Mutating a minibinder against ribosomal silencing factor RsfS

Target, RsfS from Opitutae: MKAKAPKKTSAVRKAKAPARVAAPADKPTEKLIKLIVQALDSKKAEDLRVLDVSKLSSITDYLVLATGTSEPHLRALRIELERVLDDQQARILAVDTTKGSGWTVVDAFEVMVHLFTPENRDKYRMELLWRDAVALPLAKILK

Starting binder, 64 residues: MEEKYKIARRYIRKLIRFLRSPNPPIEKGEALLKEGEELAKKYGFKIKSFSLYPLVKRKLKQSQ

In silico complex, binder last:
């Protein structure tokens, strides 16, 4: 018989706060993250990371980081990502890509996706900037 | 939607473009850091909300 560990402290306290900040318990966002990760994984993205920044950032809730091996691979990742976002009717606020830059950013409002070549992944080391964020376990996302 | 979030997202894109630039003027980077601090104060954002802000700071340090 396992003990229940309720999350009622988060539900009670957060119900008093204004709902204008993106809610970290939004189930549609969790579904969207899973679909994003599955899309990138299906196109063989490397070094996938999902960071919950909702307690640190006022602007977005999740960062998704992924590595593609080449510019054509980054393009394939971006195209599949956009397909999944469109299928879910997600808000795509911006797609920031520059040919040859090795760095694409897709702003999907509550989720920002960063696609890097390996050189840029190592150069920017964005996950170190967000070391205080909660990293979501990919094994639970991909199952 | 709040105008402040559109302004913040536009600022983040400025940070990205600066970081992509191979030889950005140091003055532009310094102005971007100052702009980020001003936006944070004006709208009550944490400077950490601008995840790329520390990268610009590092790039300026390396350019000197």
């Amino acid at each position: 018989m396992k003990a229940k560990a309720p999350k009622k402290t988060s539900a009670v306290r957060k119900a008093k706060a204004p709902a204008r900040v993106a809610a970290p318990a939004d189930k549609p966002t969790e579904k969207l993250i899973k679909l994003i990760v599955q899309a990138l994984d299906s196109k063989k993205a490397e070094d996938l990371r999902v960071l919950d920044v909702s307690k640190l950032s006022s602007i977005t809730d999740y960062l998704v980081l992924a590595t593609g091996t080449s510019e054509p691979h980054l393009r394939a990742l971006r195209i599949e990502l956009e397909r999944v976002l469109d299928d879910q009717q997600a808000r795509i606020l911006a797609v920031d890509t520059t040919k040859g830059s090795g760095w694409t950013v897709v702003d999907a409002f509550e989720v920002m996706v960063h696609l890097f070549t390996p050189e840029n992944r190592d150069k920017y080391r964005m996950e170190l900037l967000w070391r205080d964020a909660v990293a979501l376990p990919l094994a639970k996302i991909l199952k | 939607m709040e105008e402040k979030y559109k302004i913040a997202r536009r600022y983040i894109r400025k940070l990205i473009r600066f970081l992509r630039s191979p030889n950005p003027p140091i003055e532009k980077g310094e102005a971007l850091l100052k702009e980020g601090e001003e936006l944070a104060k004006k709208y009550g954002f944490k400077i950490k909300s601008f995840s790329l802000y520390p990268l610009v700071k590092r790039k300026l340090k390396q350019s000197q």

The site centers on a face of the target's sheet that includes Leu93, Asp96, Trp103, Val105, Asp107 and Met112. Around it lie loops bearing Ser58, Ile59, Phe109 and Trp130, and a helical region bearing Tyr124 and Leu129. The binder meets this surface with helix 1, helix 3 and the loop leading into helix 3.

All structures here, and all verdicts on whether binding rises, falls or holds, come from computation rather than measurement. Each step mutates the current lead, initially the starting binder, and is compared with it.

Step 1. What does R9M, in the binder's helix 1, do? Result: It is predicted to be strongly deleterious. Binder Arg9 forms a salt bridge with target Asp107, hydrogen bonds to the backbone of Ile59 and Phe109, and lies against Leu93 and Met112. With methionine, no reliable complex is modelled. Methionine offers a long nonpolar chain but no charge or hydrogen bond donor, so the polar contacts probably matter.

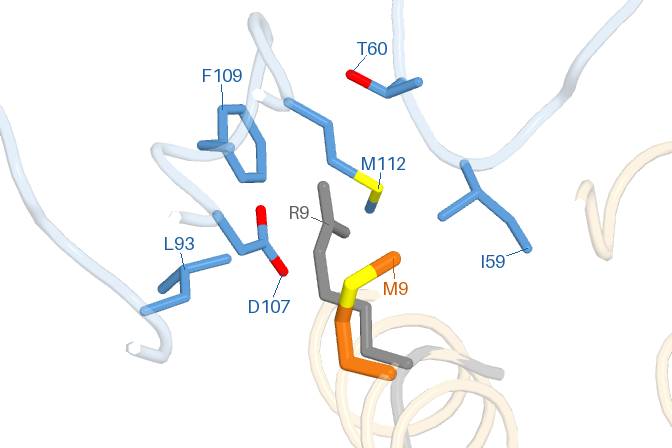
R9M near target Ile59, Asp107 and Phe109, with the old side chain gray, the new one orange and target residues blue. Only one of the repeated predictions is pictured each time, with dashes for its possible hydrogen bonds; a bond that most other predictions lack is treated as absent in the text.

Step 2. How do R17K, S49H and L55Y fare together? Result: The combination is disfavored by the calculation. In the binder's loop, His49 trades serine's hydrogen bond to the target Ser58 backbone and its contact with Ile59 for contact with Trp130. In helix 3, Tyr55 keeps leucine's target neighbors, Tyr124 and Leu129, and adds a hydrogen bond to the Tyr124 backbone. In helix 1, Lys17 loses arginine's faint contact with target Asp96. Binder Lys46 and Arg58 also lose hydrogen bonds, and no single mutation can be blamed.

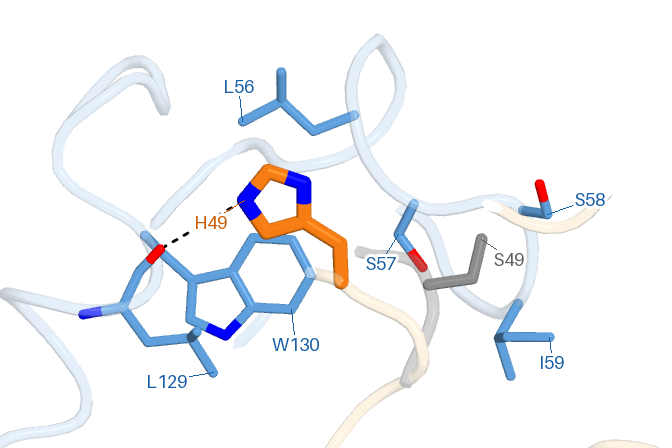
S49H with target Ser58, Ile59 and Trp130.

Step 3. What happens with R9H in helix 1? Result: It is predicted to strengthen binding and becomes the current lead. Binder His9 keeps arginine's nonpolar contacts and the hydrogen bond to the target Ile59 backbone, though not the one to Phe109. A hydrogen bond to Asp107 replaces the salt bridge, which binder Arg13 now supplies. Unlike methionine, histidine can apparently satisfy this partly polar pocket, and the help from Arg13 may contribute to the gain.

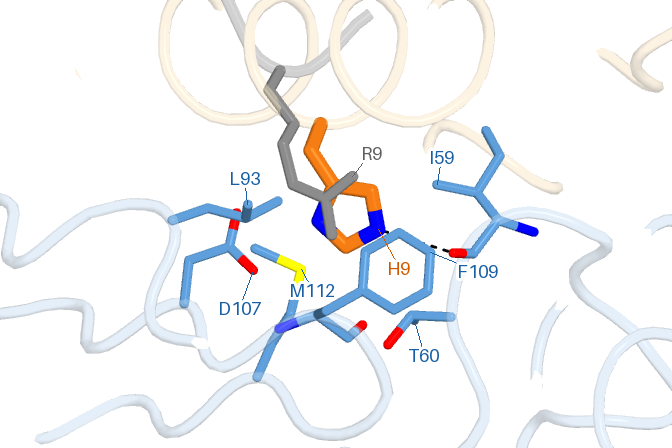
R9H with target Ile59, Asp107, Phe109 and Met112.

Step 4. Does Y5R, early in helix 1, change anything? Result: The mutation is predicted to be neutral and is not kept. Binder Tyr5 rests against target Phe109. Arginine retains that contact, hydrogen bonds to the backbone of Ser58 and Ile59, and forms a salt bridge with Asp61. These additions bring no net gain, perhaps because water competes for them.

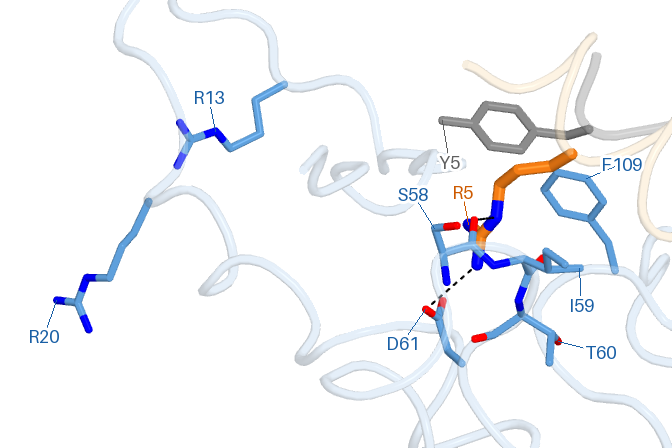
Y5R with target Ser58, Ile59, Asp61 and Phe109.

Step 5. What follows from S49D in the binder's loop? Result: The variant is superior by the score and becomes the current lead. Like serine, binder Asp49 hydrogen bonds to the side chain and backbone of target Ser58 and touches Ile59, although contact with Ser57 lapses. The contacts do not clearly explain the gain. A carboxylate may simply be a better hydrogen bond acceptor for this target loop.

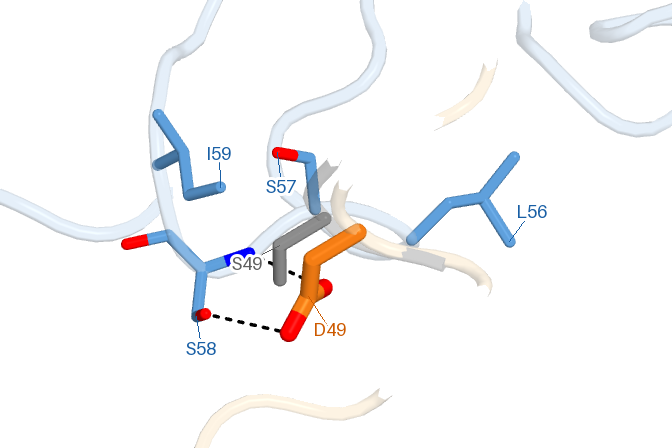
S49D with target Ser57, Ser58 and Ile59.

Step 6. How does I16M, in helix 1, compare? Result: It is predicted to weaken binding. Binder Ile16 sits on target Trp103 and Val105, and methionine keeps both while also reaching Asp96. Elsewhere, binder Ser51 loses its hydrogen bond to target Trp130, and binder Leu52 leaves target Met126. The compact, branched isoleucine may fit this hydrophobic patch better than a flexible chain.

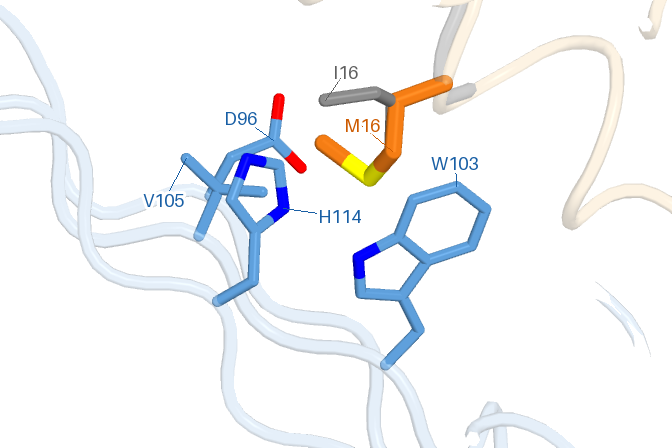
I16M with target Asp96, Trp103 and Val105.

Step 7. What does D49W do in the loop? Result: The calculation strongly disfavors it. Binder Trp49 lies along target Leu56, Ser57 and Ser58 and hydrogen bonds to the Leu56 backbone, but gives up aspartate's hydrogen bonds to Ser58 and its contact with Ile59. Histidine lost these partners too in step 2, which suggests that the position suits a small polar side chain.

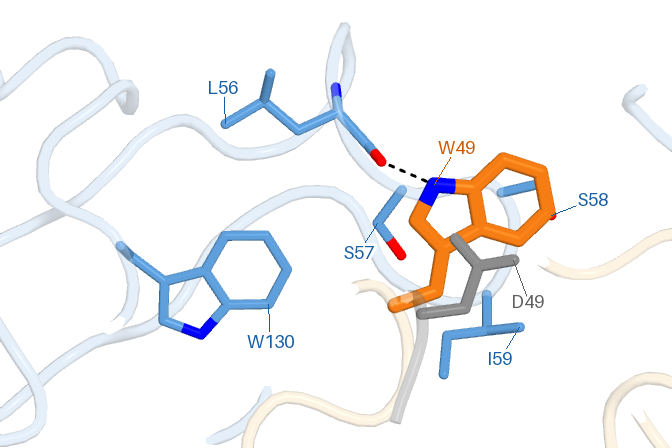
D49W with target Leu56, Ser57, Ser58 and Ile59.

Step 8. How is Y5L received in helix 1? Result: The score is essentially unchanged, and tyrosine stays. Leucine touches target Phe109 just as binder Tyr5 does, so this contact seems not to need an aromatic ring.

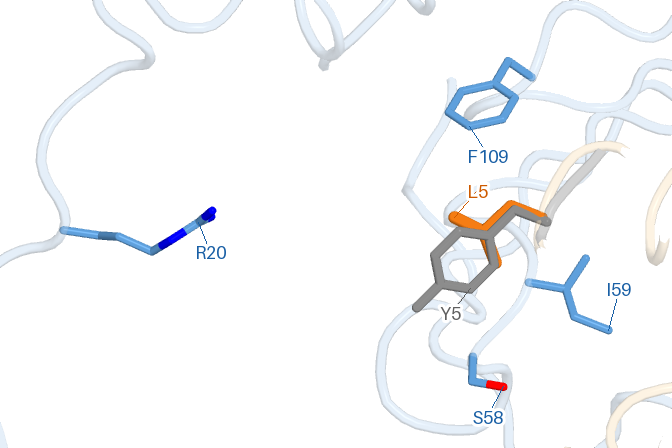
Y5L with target Ser58, Ile59 and Phe109.

Step 9. What is the effect of L52V in helix 3? Result: It is predicted to be beneficial and joins the current lead. Binder Leu52 touches target Trp103 and Met126, whereas the shorter valine touches only Met126. Binder Tyr5 gains contact with target Ile59, while Phe50 and Ser51 of the binder lose contacts. None of this readily explains the improvement, though a smaller side chain might let the binder settle more comfortably.

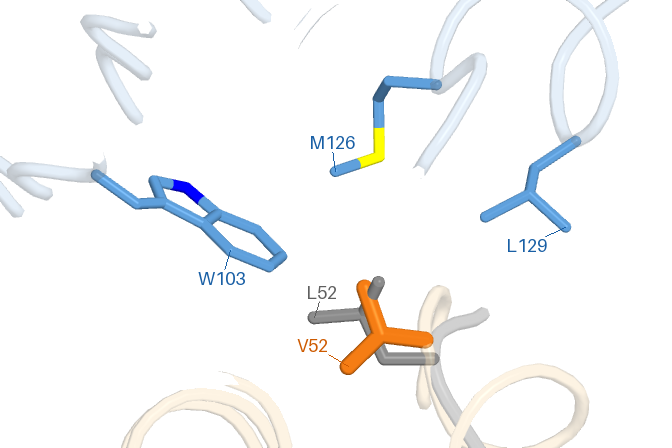
L52V with target Trp103, Met126 and Leu129.

Step 10. What comes of A8H in helix 1? Result: It is far inferior by the score. Binder Ala8 presents just a methyl group to target Ile59, and with histidine the binder cannot be placed with any confidence. The likely reason is that there is no room for a ring.

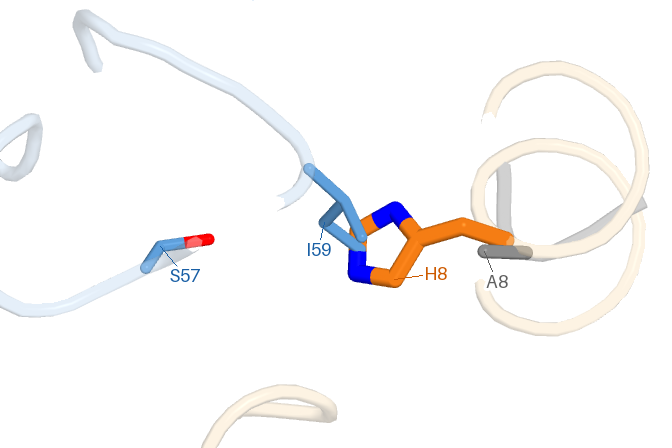
A8H, laid onto the earlier design's pose, with target Ser57 and Ile59.

Step 11. How does H9M fare in helix 1? Result: It is predicted to weaken binding sharply. Binder His9 hydrogen bonds to target Asp107 and to the backbone of Ile59 and Phe109. Methionine cannot donate such bonds and, as in step 1, no dependable binding mode emerges. Nonpolar bulk alone appears insufficient here.

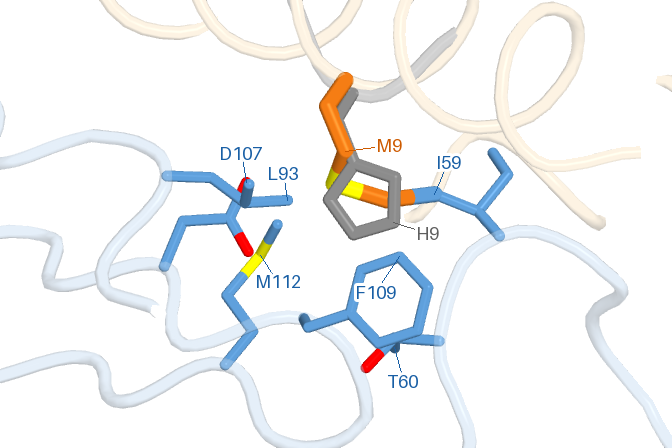
H9M with target Ile59, Asp107 and Phe109.

Step 12. Does Y5F, in helix 1, make a difference? Result: The calculation has no real preference, so the current lead stands. Binder Phe5 keeps tyrosine's contacts with target Ile59 and Phe109, implying that the hydroxyl adds little. Arginine, leucine and phenylalanine have all been tolerated at this position.

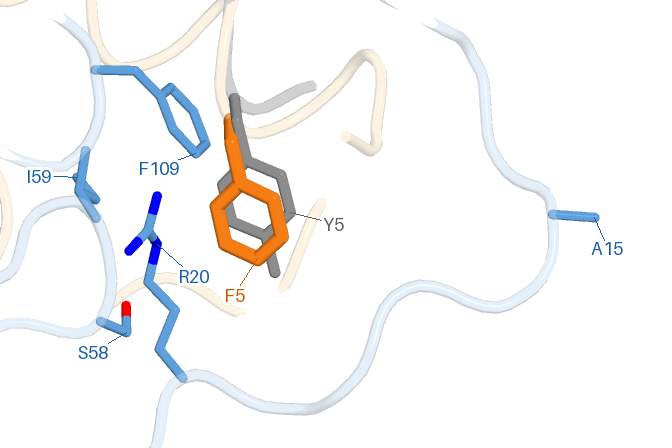
Y5F with target Ser58, Ile59 and Phe109.

Step 13. What happens with L19K, late in helix 1? Result: The mutation is predicted to be severely deleterious. Binder Leu19 nestles against target Trp103 and Tyr124, and its backbone hydrogen bonds to Tyr124. The lysine variant yields no trustworthy complex, plausibly because burying a charge against these rings is costly.

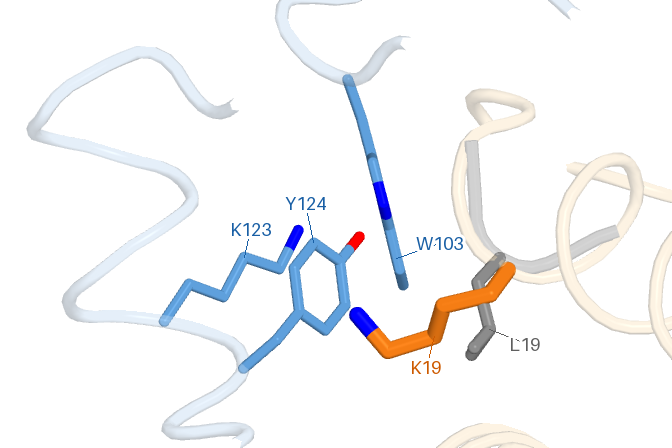
L19K, laid onto the earlier design's pose, with target Trp103, Lys123 and Tyr124.

Step 14. How does F45E, in the binder's loop, compare? Result: It is heavily disfavored by the calculation. Binder Phe45 leans on target Ile59, while glutamate makes no consistent contact with the target. A carboxylate is a poor partner for isoleucine, and losing the ring may also unsettle the binder's own fold.

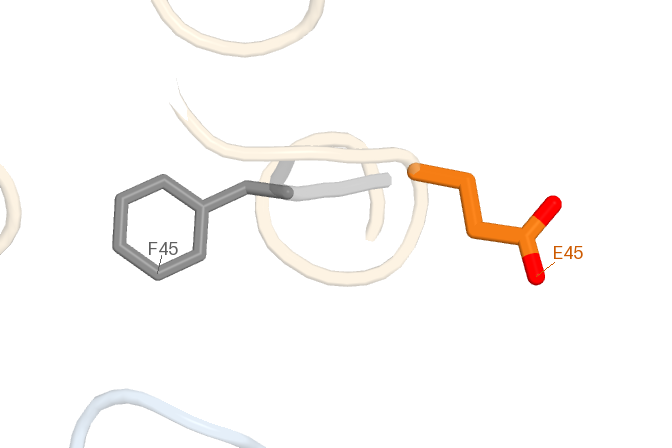
F45E, with the old binder laid onto the new pose and no target residue close enough to draw.

Step 15. What does V52Y do in helix 3? Result: The variant is much inferior by the score. Binder Tyr52 keeps valine's contact with target Met126 and adds a hydrogen bond to His114. However, binder Leu19 and Leu55 both lose contact with target Tyr124, as if the large ring wedges the surfaces apart. Valine, leucine and tyrosine thus rank in that order, suggesting limited space.

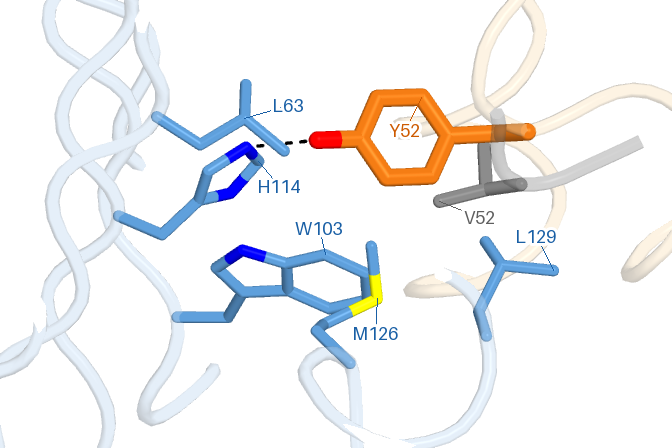
V52Y with target Trp103, His114 and Met126.

Step 16. What follows from combining R13I, K48H and L55I? Result: Together they are predicted to weaken binding. In helix 1, binder Ile13 keeps arginine's contact with target Ala94 and reaches Asp96 and Val105, but loses the salt bridge with Asp107. In the loop, His48 only grazes the target, as lysine did. In helix 3, Ile55 retains target Tyr124 and Leu129. Binder His9 and Arg20 also lose hydrogen bonds. The missing salt bridge is a plausible cause, but it is not tested alone.

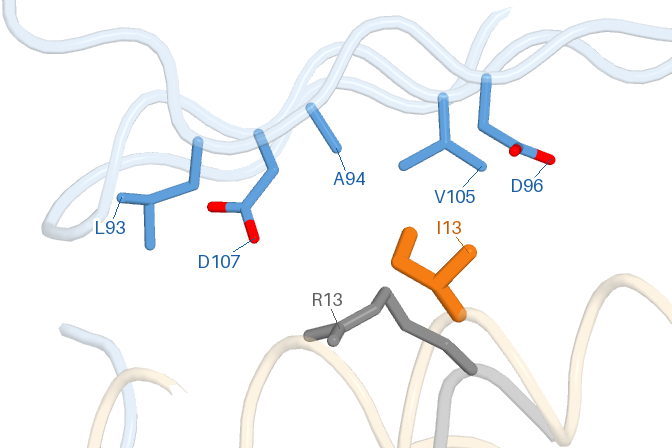
R13I with target Ala94, Asp96, Val105 and Asp107.

Step 17. What is the effect of R20Q in helix 1? Result: It is predicted to be neutral and is not carried forward. Binder Gln20 loses arginine's salt bridge with target Asp96, yet keeps the contact with Ser101 and the hydrogen bonds to Thr98 and the Trp103 backbone. A hydrogen bond donor may therefore matter more here than a charge.

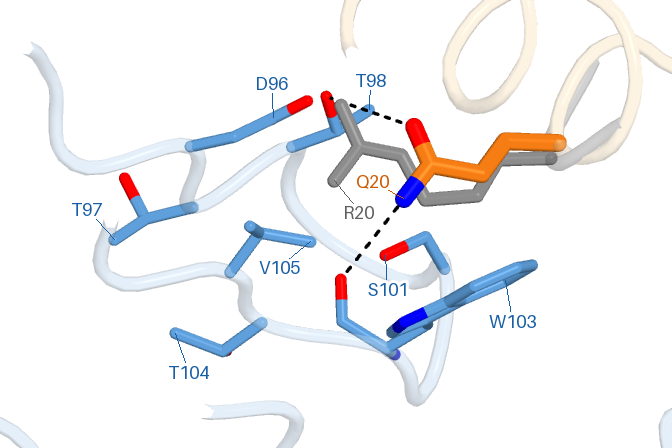
R20Q with target Asp96, Thr98, Ser101 and Trp103.

Step 18. How do H9R, R20K and K48Q fare together? Result: The calculation favors the combination, which becomes the current lead. In helix 1, binder Arg9 returns, replacing histidine's hydrogen bond to target Asp107 with a salt bridge and keeping the backbone hydrogen bonds. Lys20 preserves arginine's links to target Asp96 and Trp103 but not to Thr98. In the loop, Gln48 settles against target Trp130, which lysine only brushed, and binder Lys46 gains a hydrogen bond to the target Leu56 backbone. The credit cannot be divided, so this does not show that arginine alone now beats histidine.

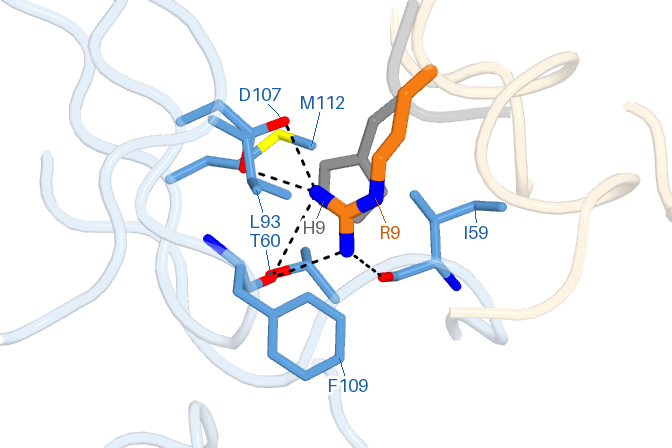
H9R with target Ile59, Asp107, Phe109 and Met112.

The design from step 18 is the best overall. It is far superior to the start by the score, and its interface is predicted with confidence. With position 9 back at arginine, its net mutations are R20K, K48Q, S49D and L52V.

Final binder: MEEKYKIARRYIRKLIRFLKSPNPPIEKGEALLKEGEELAKKYGFKIQDFSVYPLVKRKLKQSQ

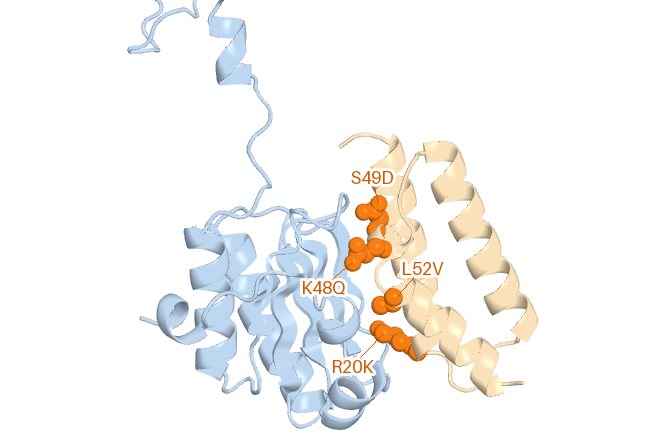
The final complex, with the target pale blue, the binder pale orange and side chains that differ from the start as orange spheres.

What does this target want from a binder? The predictions favor a hydrogen bond donor, arginine or histidine, at binder position 9, facing target Asp107 and the backbone of Ile59 and Phe109. They favor nonpolar residues nearby and along the interface: a small Ala8 and an aromatic Phe45 around target Ile59, a branched Ile16 on Trp103 and Val105, and Leu19 against Trp103 and Tyr124. Binder position 49 does best with a short polar residue, especially aspartate, that hydrogen bonds to target Ser58, and position 52 with a compact valine beside target Met126. Binder Leu55 covers target Tyr124 and Leu129, though its replacements are tested only in combination.

There is more freedom at binder position 5, and position 20 accepts arginine, glutamine or, in combination, lysine. The predictions argue against methionine at 9 or 16, bulky rings at 8, 49 or 52, and charges such as lysine at 19 or glutamate at 45. An added hydrogen bond or salt bridge is no guarantee of better predicted binding, particularly when it displaces contacts already in place.